The target is a noncanonical pyrimidine nucleotidase of the YjjG family from Cytophagales, or possibly one domain of it.

Target sequence: MLQNIKNAKYNKLKIRHLFFDLDHTLWDFEKNSEICIRQIYEQHKGIFPDNVDFDFFFQKFSSINSAMWNQLDLSLITHDYLRTFRFQKVLQALEIDIDERFSLELNQTLLDLLPHQHHLMDDAFDTLEVLAARDYKMHIISNGYQDIQIKKMKSGGIYHFFDQIITNDIAGARKPEKAIFDFALERANANIENSIMIGDNLIADIEGAKNAGLCTIYFNPELGGNDSENISELKYLLEIL

Starting binder sequence: MTQIQRDVKMLGLYVQQAIKQITQFFNVFILGEAGEEATDETYKLFFKLVEKLLERLDKSRKEIMEKLNQ

Predicted structure:
């Protein structure tokens, strides 16, 4: 173990600062959102016809939510558009018409419930614990709002691992914009040469960080394996850092 | 793994993601899985999506070709 640490690629490169994405990387947005969407479904059960069960509702939510976030990450829609219309589009796909006001209400209910959920991506806590013991300085770069993202981290029991928590509202910029990465480096008192970005989003996290000059590690549980730049398991970070 | 091998692998991942994103938009918003009829603005947004993804792929392709020609 100690011999492998000395030979790890990023240890040899003198990486000392680790910048993590939060949602889908450390905090299990999929599982946590499923819990919240189930509560929304149960609270509003009366608007759903008998042939729309929770699984069907959640499948439509997941598909549309993912599609809209991909558009937002490419700056094709605004965050306000997503928040306003996400639930309206989900329910329209189920042949249930609602107005914008109710769509916003459902979105606010989701935002109220999400930060209280505690599920982490597999191996997240244990991996962070070992990395902290190896004296890495760890930070968050997130396209969310700081108060919400801090609540998620506290609910998940991982807040104490992180020094700087950089969010869209704090930085005045969002991933993949270079400005948020530059802001994060300055706040962390870090250099591009000793820093690495770890995230699940090829555009926002990986392309963004590469364009800002940082090393990157792409995390995707659906990958068929692990290497120094692309991992399917968070615990593999312990083999390369 | 060589830098070229890493670059080609990353390009492959971007191609896979682009196919998924384009297919998803098409199914959800053009073919009507979201339950609303596509408008002129829907088609314009689809074109912009495809254009942005192609720009990313072409940038990566050009960078790899420059390395291969050295």
């Amino acid at each position: 173990m100690l011999q492998n640490i000395k030979n790890a690629k990023y240890n040899k490169l003198k990486i000392r600062h680790l910048f993590f994405d939060l949602d889908h990387t450390l905090w299990d947005f999929e599982k946590n959102s499923e819990i919240c969407i189930r509560q929304i479904y149960e609270q509003h059960k009366g608007i759903f016809p008998d042939n729309v069960d929770f699984d069907f509702f959640f499948q439509k939510f997941s598909s549309i939510n993912s599609a809209m976030w991909n558009q937002l990450d490419l700056s094709l829609i605004t965050h306000d558009y997503l928040r306003t219309f996400r639930f309206q589009k989900v329910l329209q796909a189920l042949e249930i018409d609602i107005d914008e006001r109710f769509s916003l209400e459902l979105n606010q209910t989701l935002l109220d419930l999400l930060p209280h959920q505690h599920h982490l991506m597999d191996d997240a806590f244990d991996t962070l614990e070992v990395l902290a013991a190896r004296d890495y300085k760890m930070h968050i770069i997130s396209n969310g709002y700081q108060d919400i993202q801090i609540k998620k981290m506290k609910s998940g029991g991982i807040y104490h691992f992180f020094d700087q928590i950089i969010t869209n509202d704090i930085a005045g910029a969002r991933k993949p914009e270079k400005a948020i990465f530059d802001f994060a480096l300055e706040r962390a008192n870090a250099n591009i040469e000793n820093s690495i970005m770890i995230g699940d989003n090829l555009i926002a996290d990986i392309e963004g960080a590469k364009n800002a000059g940082l090393c990157t590690i792409y995390f995707n549980p659906e990958l068929g394996g692990n290497d120094s730049e692309n991992i399917s398991e968070l615990k593999y970070l312990l083999e390369i850092l | 793994m060589t830098q070229i091998q890493r670059d080609v692998k990353m390009l492959g991942l971007y191609v896979q993601q682009a196919i998924k994103q384009i297919t998803q938009f098409f199914n959800v918003f053009i073919l009507g899985e979201a339950g609303e009829e596509a408008t002129d603005e829907t088609y314009k947004l689809f074109f912009k999506l495809v254009e942005k993804l192609l720009e990313r792929l072409d940038k990566s392709r050009k960078e790899i070709m420059e390395k291969l020609n050295q």

The target's site combined hydrophobic residues, including Leu74, Leu76, Leu202 and Ile206, with polar and charged ones such as Asn70, Lys89, Glu207 and Glu229. The 70-residue minibinder met it with two helices and their connecting loop. Each variant was made from the running best, initially the starting binder, and compared with it. All structures were modeled, and the effects on binding are estimates that no experiment has tested.

## Gln24→Ser

Gln24, in the binder's first helix, lay against target Ser66 and Ala67 and hydrogen-bonded to Asn70 and the Ala67 backbone. The substitution was predicted to be neutral and was not kept. Serine only grazed Ala67, suggesting that the glutamine's hydrogen bonds added little, perhaps because water could satisfy the same groups.

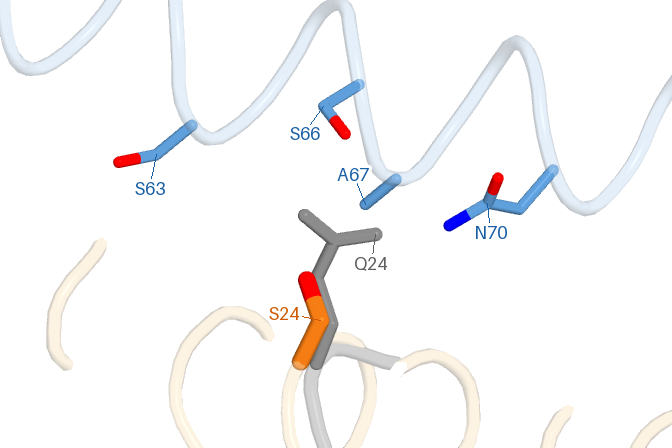
Gln24→Ser is shown with the old side chain in gray, the new one in orange, and target Ser63, Ser66, Ala67 and Asn70 in blue. In every panel, a dashed line is a polar contact in that particular model; the text goes by what most predictions agree on, which may be fewer bonds.

## Phe25→Tyr + Glu33→Ile

Binder Phe25 rested on target Gln71 from the first helix, while Glu33 in the loop brushed target Lys60 and Ala93. By the model, this variant was about as likely to bind, so the running best stood. Both new residues reproduced the old contacts, which may explain the tolerance, although binder Gln24 lost its bond to the target backbone.

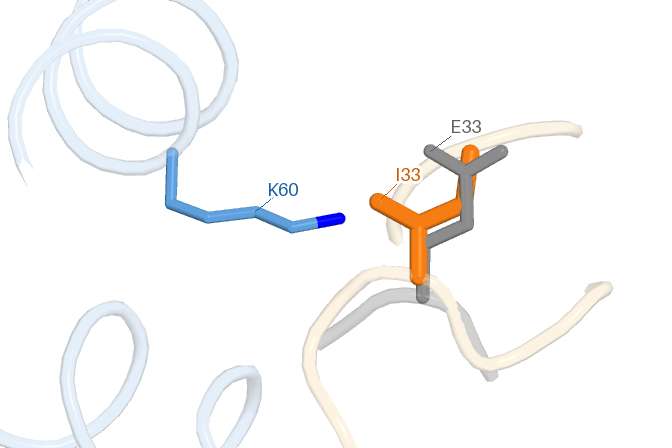
Glu33→Ile is shown beside target Lys60.

## Leu13→Gly + Lys48→Arg

Leu13 in the binder's first helix packed against target Tyr218, and Lys48 in the second scarcely reached target Leu76. The pair was predicted to be strongly deleterious and was dropped. The variant could not be placed reliably on the target, leaving its contacts unknown. Glycine removes a hydrophobic side chain and tends to destabilize helices, making it the likelier cause, but neither substitution was tried alone.

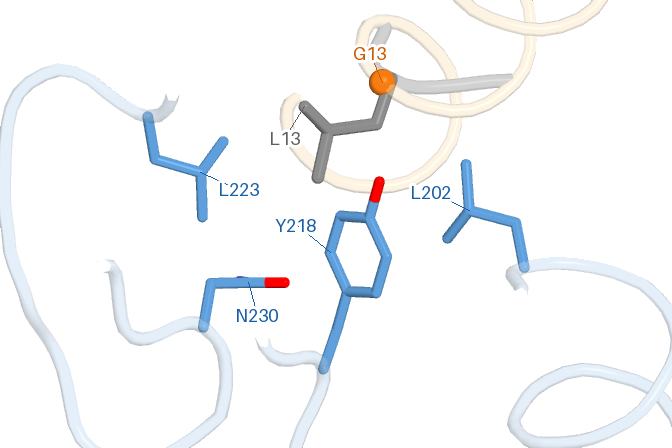
Leu13→Gly is overlaid on the earlier design's pose, with target Leu202, Tyr218, Leu223 and Asn230.

## Leu49→Ile

Leu49, in the binder's second helix, sat against target Leu76. Isoleucine made no appreciable difference to predicted binding and was not adopted. It reached both Leu74 and Leu76 on the target, while binder Gln24 lost its bond to the target backbone. Either isomer seemed to suit this greasy patch.

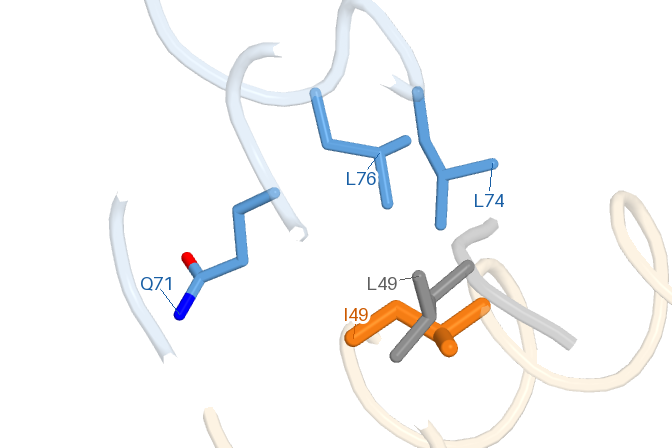
Leu49→Ile is shown with target Gln71, Leu74 and Leu76.

## Gly35→Ile

Gly35, in the binder's loop, lightly touched target Gln92 and Ala93. The prediction was neutral, and glycine stayed. Isoleucine only skimmed target Lys89 and Gln92, so it probably buried little of its added surface. Elsewhere, binder Val28 settled against target Ile64.

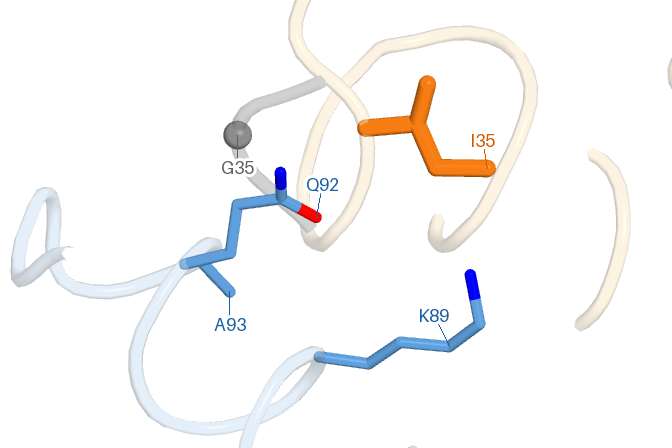
Gly35→Ile is shown near target Lys89, Gln92 and Ala93.

## Gln21→Asn

Gln21, in the binder's first helix, lay against target Asn70 and hydrogen-bonded to it. The model found the variant about equally likely to bind, and it was set aside. The shorter amide preserved both interactions, a plausible reason. Binder Lys52 also gained a hydrogen bond to the backbone of target Leu74, while binder Tyr14 lost its packing against target Leu202.

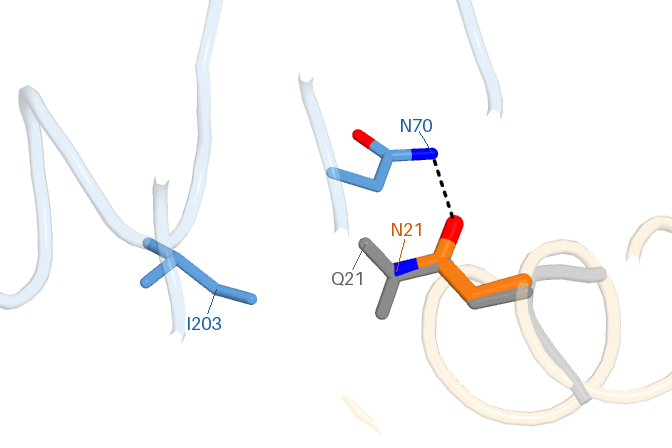
Gln21→Asn is shown with target Asn70 and Ile203.

## Tyr14→Gln

Tyr14, in the binder's first helix, leaned on target Leu202. This substitution was predicted to be beneficial, and the variant became the running best. Glutamine made only glancing contact with target Leu202 and Glu207, but binder Met10 now packed against Leu202. Removing the bulky ring may have let the neighboring methionine fit the hydrophobic surface more closely.

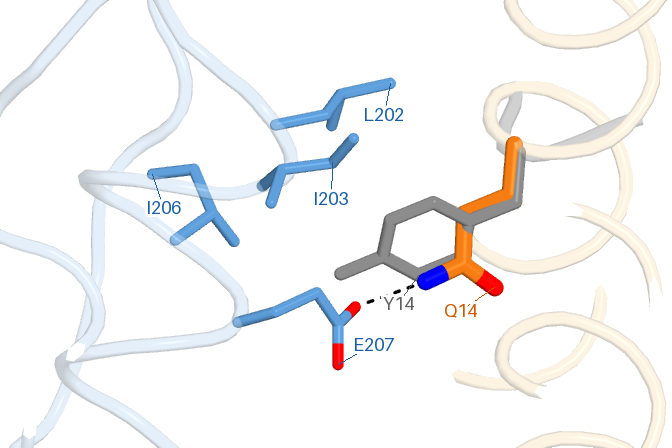
Tyr14→Gln is shown with target Leu202, Ile203, Ile206 and Glu207.

## Phe29→Tyr + Leu45→Val

Binder Phe29, in the first helix, contacted target Ala67, and Leu45, in the second, contacted target Leu76. By the model, the variant was less likely to bind, and it was discarded. Tyrosine merely brushed target Ile64, Ala67, Met68 and Gln71, and valine hardly reached Gln71 and Leu76. Binder Lys52 also lost its packing against target Leu74, and Gln24 its bond to the target backbone. The added hydroxyl, the shorter side chain or both could have loosened the fit.

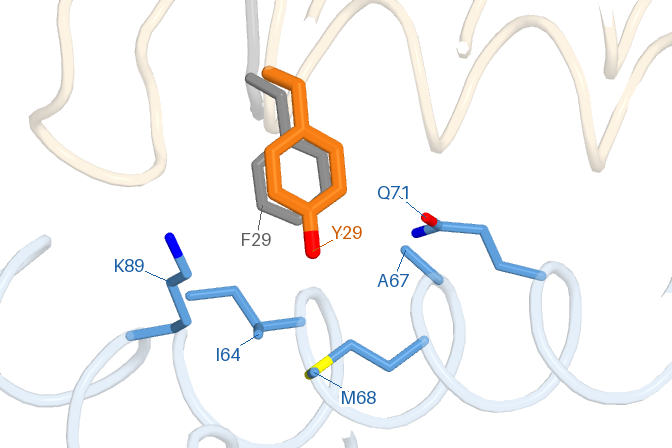
Phe29→Tyr is shown with target Ile64, Ala67, Met68, Gln71 and Lys89.

## Arg6→Asp

Arg6, in the binder's first helix, formed a salt bridge with target Glu229 but sat near the positive charge of target Lys9. Reversing the charge was predicted to be neutral, so arginine remained. Aspartate paired with target Lys9 while lying against Glu229, apparently trading one attraction and one repulsion for their opposites.

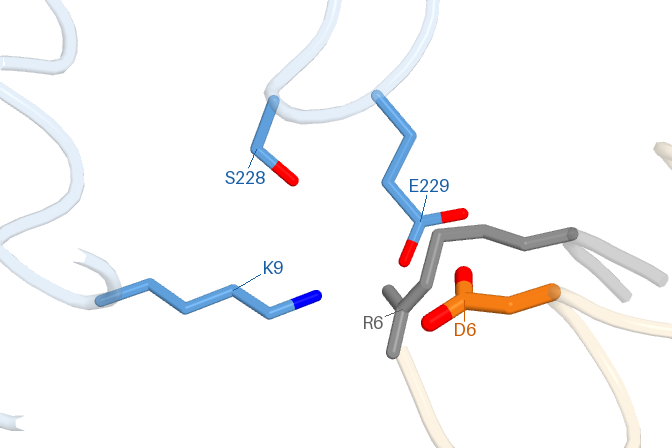
Arg6→Asp is shown with target Lys9, Ser228 and Glu229.

## Lys48→Ser

Lys48, in the binder's second helix, had only marginal contact with target Leu76. The modeled likelihood of binding held steady, as did the running best. Serine's contact was also marginal, suggesting that this design asked little of the position. The loss of binder Gln24's bond to the target backbone and of Arg56's packing against target Glu207 carried no evident cost.

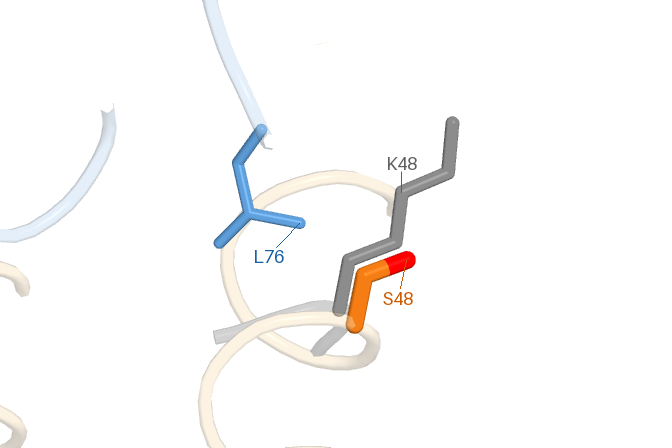
Lys48→Ser is shown beside target Leu76.

## Phe25→Leu + Ser60→Lys

Binder Phe25 rested on target Gln71, while Ser60, in the second helix, grazed target Glu207. Together the substitutions were predicted to be deleterious, and neither was kept. Leucine packed against target Ala67 and Gln71, but lysine found no stable partner. Binder Val28 and Leu49 gained packing, whereas Arg56 lost its packing against target Glu207. These mixed changes did not clearly explain the result or single out either substitution.

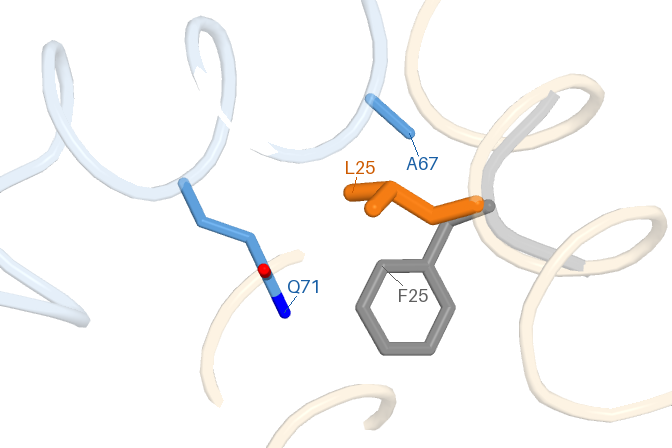
Phe25→Leu is shown with target Ala67 and Gln71.

## Val28→Leu

Val28, late in the binder's first helix, only just reached target Ser63 and Ile64. The variant was far more likely to bind, by the model, and became the running best. Leucine packed against Ile64, probably because its longer side chain spanned a gap that valine filled poorly, and it also favors helices more than valine does. Farther away, binder Gln3 gained a hydrogen bond to target Glu229 and Lys48 packed against target Leu76, although Gln24's bond to the backbone of target Ala67 disappeared.

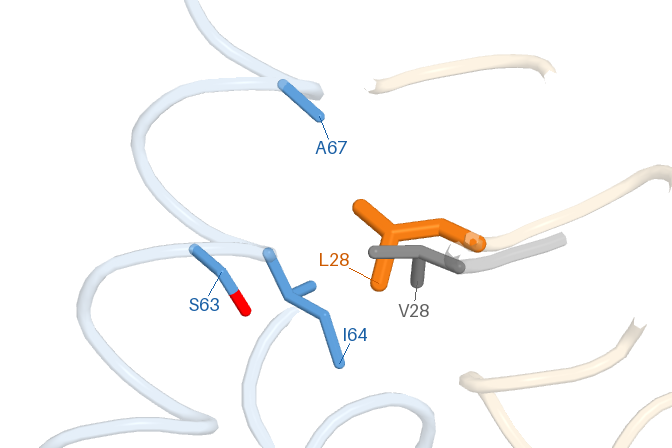
Val28→Leu is shown with target Ser63, Ile64 and Ala67.

## Leu49→Met + Lys59→Asp

In the binder's second helix, Leu49 sat against target Leu76 and Lys59 hydrogen-bonded to target Asn211. The combination was predicted to be neutral and was not carried forward. Methionine covered target Leu74 as well as Leu76, while aspartate made no lasting contact. A gain and a loss may have canceled, or both may have been unimportant.

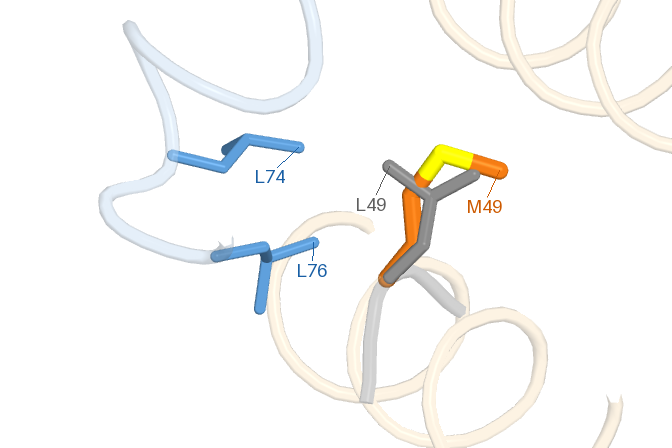
Leu49→Met is shown with target Leu74 and Leu76.

## Gln17→Asp + Leu53→His

Binder Gln17, in the first helix, lay against target Leu202, and Leu53, in the second, against target Leu74. The model judged this variant more likely to bind, making it the running best. Both new residues kept the same partners. Binder Leu49 gained contact with target Leu74, while Gln21 lost its hydrogen bond to target Asn70 and Arg56 its packing against target Glu207. The contacts offered no clear explanation, and neither substitution could be credited alone.

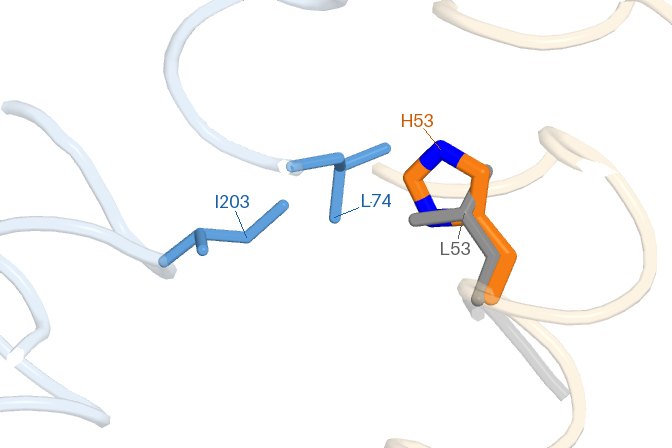
Leu53→His is shown with target Leu74 and Ile203.

## Met10→Trp

Met10, in the binder's first helix, nestled against target Leu202 and Ile206. Tryptophan was predicted to be deleterious, so methionine stayed. The ring kept those partners and added target Glu207 and Lys210. However, binder Leu13 exchanged target Leu223 for Leu202, Gln14 lost packing against target Glu207, and Gln3 lost its bond to target Glu229. The extra bulk may have displaced its neighbors.

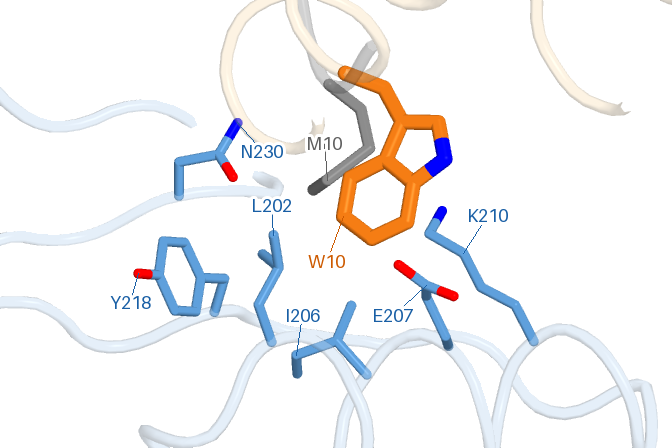
Met10→Trp is shown with target Leu202, Ile206, Glu207, Lys210, Tyr218 and Asn230.

## The final design and what the predictions favor

The overall best carried Tyr14→Gln + Gln17→Asp + Val28→Leu + Leu53→His. By the model, it was far more likely to bind than the starting binder, and its interface was predicted with confidence.

Final binder sequence: MTQIQRDVKMLGLQVQDAIKQITQFFNLFILGEAGEEATDETYKLFFKLVEKHLERLDKSRKEIMEKLNQ

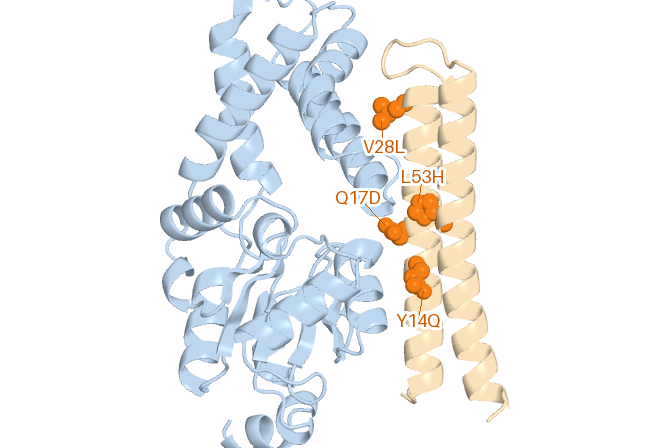
The final complex is shown with the target in pale blue, the binder in pale orange, and side chains that differ from the start as orange spheres.

The predictions favor well-fitted hydrophobic side chains in three areas. Binder position 28 prefers leucine to valine against target Ile64. Binder Met10 and Leu13 cover target Leu202, Ile206, Tyr218 and Leu223, with glutamine preferred to tyrosine at nearby position 14. The second helix covers target Leu74 and Leu76, using Leu45 and a nonpolar residue at position 49, where several shapes are tolerated. Binder Asp17 and His53 are favored as a pair.

Salt bridges to target Lys89, Glu207, Asp227 and Glu229 accompany this packing, although the polar binder positions 6, 21, 24 and 48 each tolerated a substitution. The predictions argue against tryptophan at position 10. They also caution against glycine at 13, tyrosine at 29 with valine at 45, and leucine at 25 with lysine at 60, though these warnings rest on paired substitutions.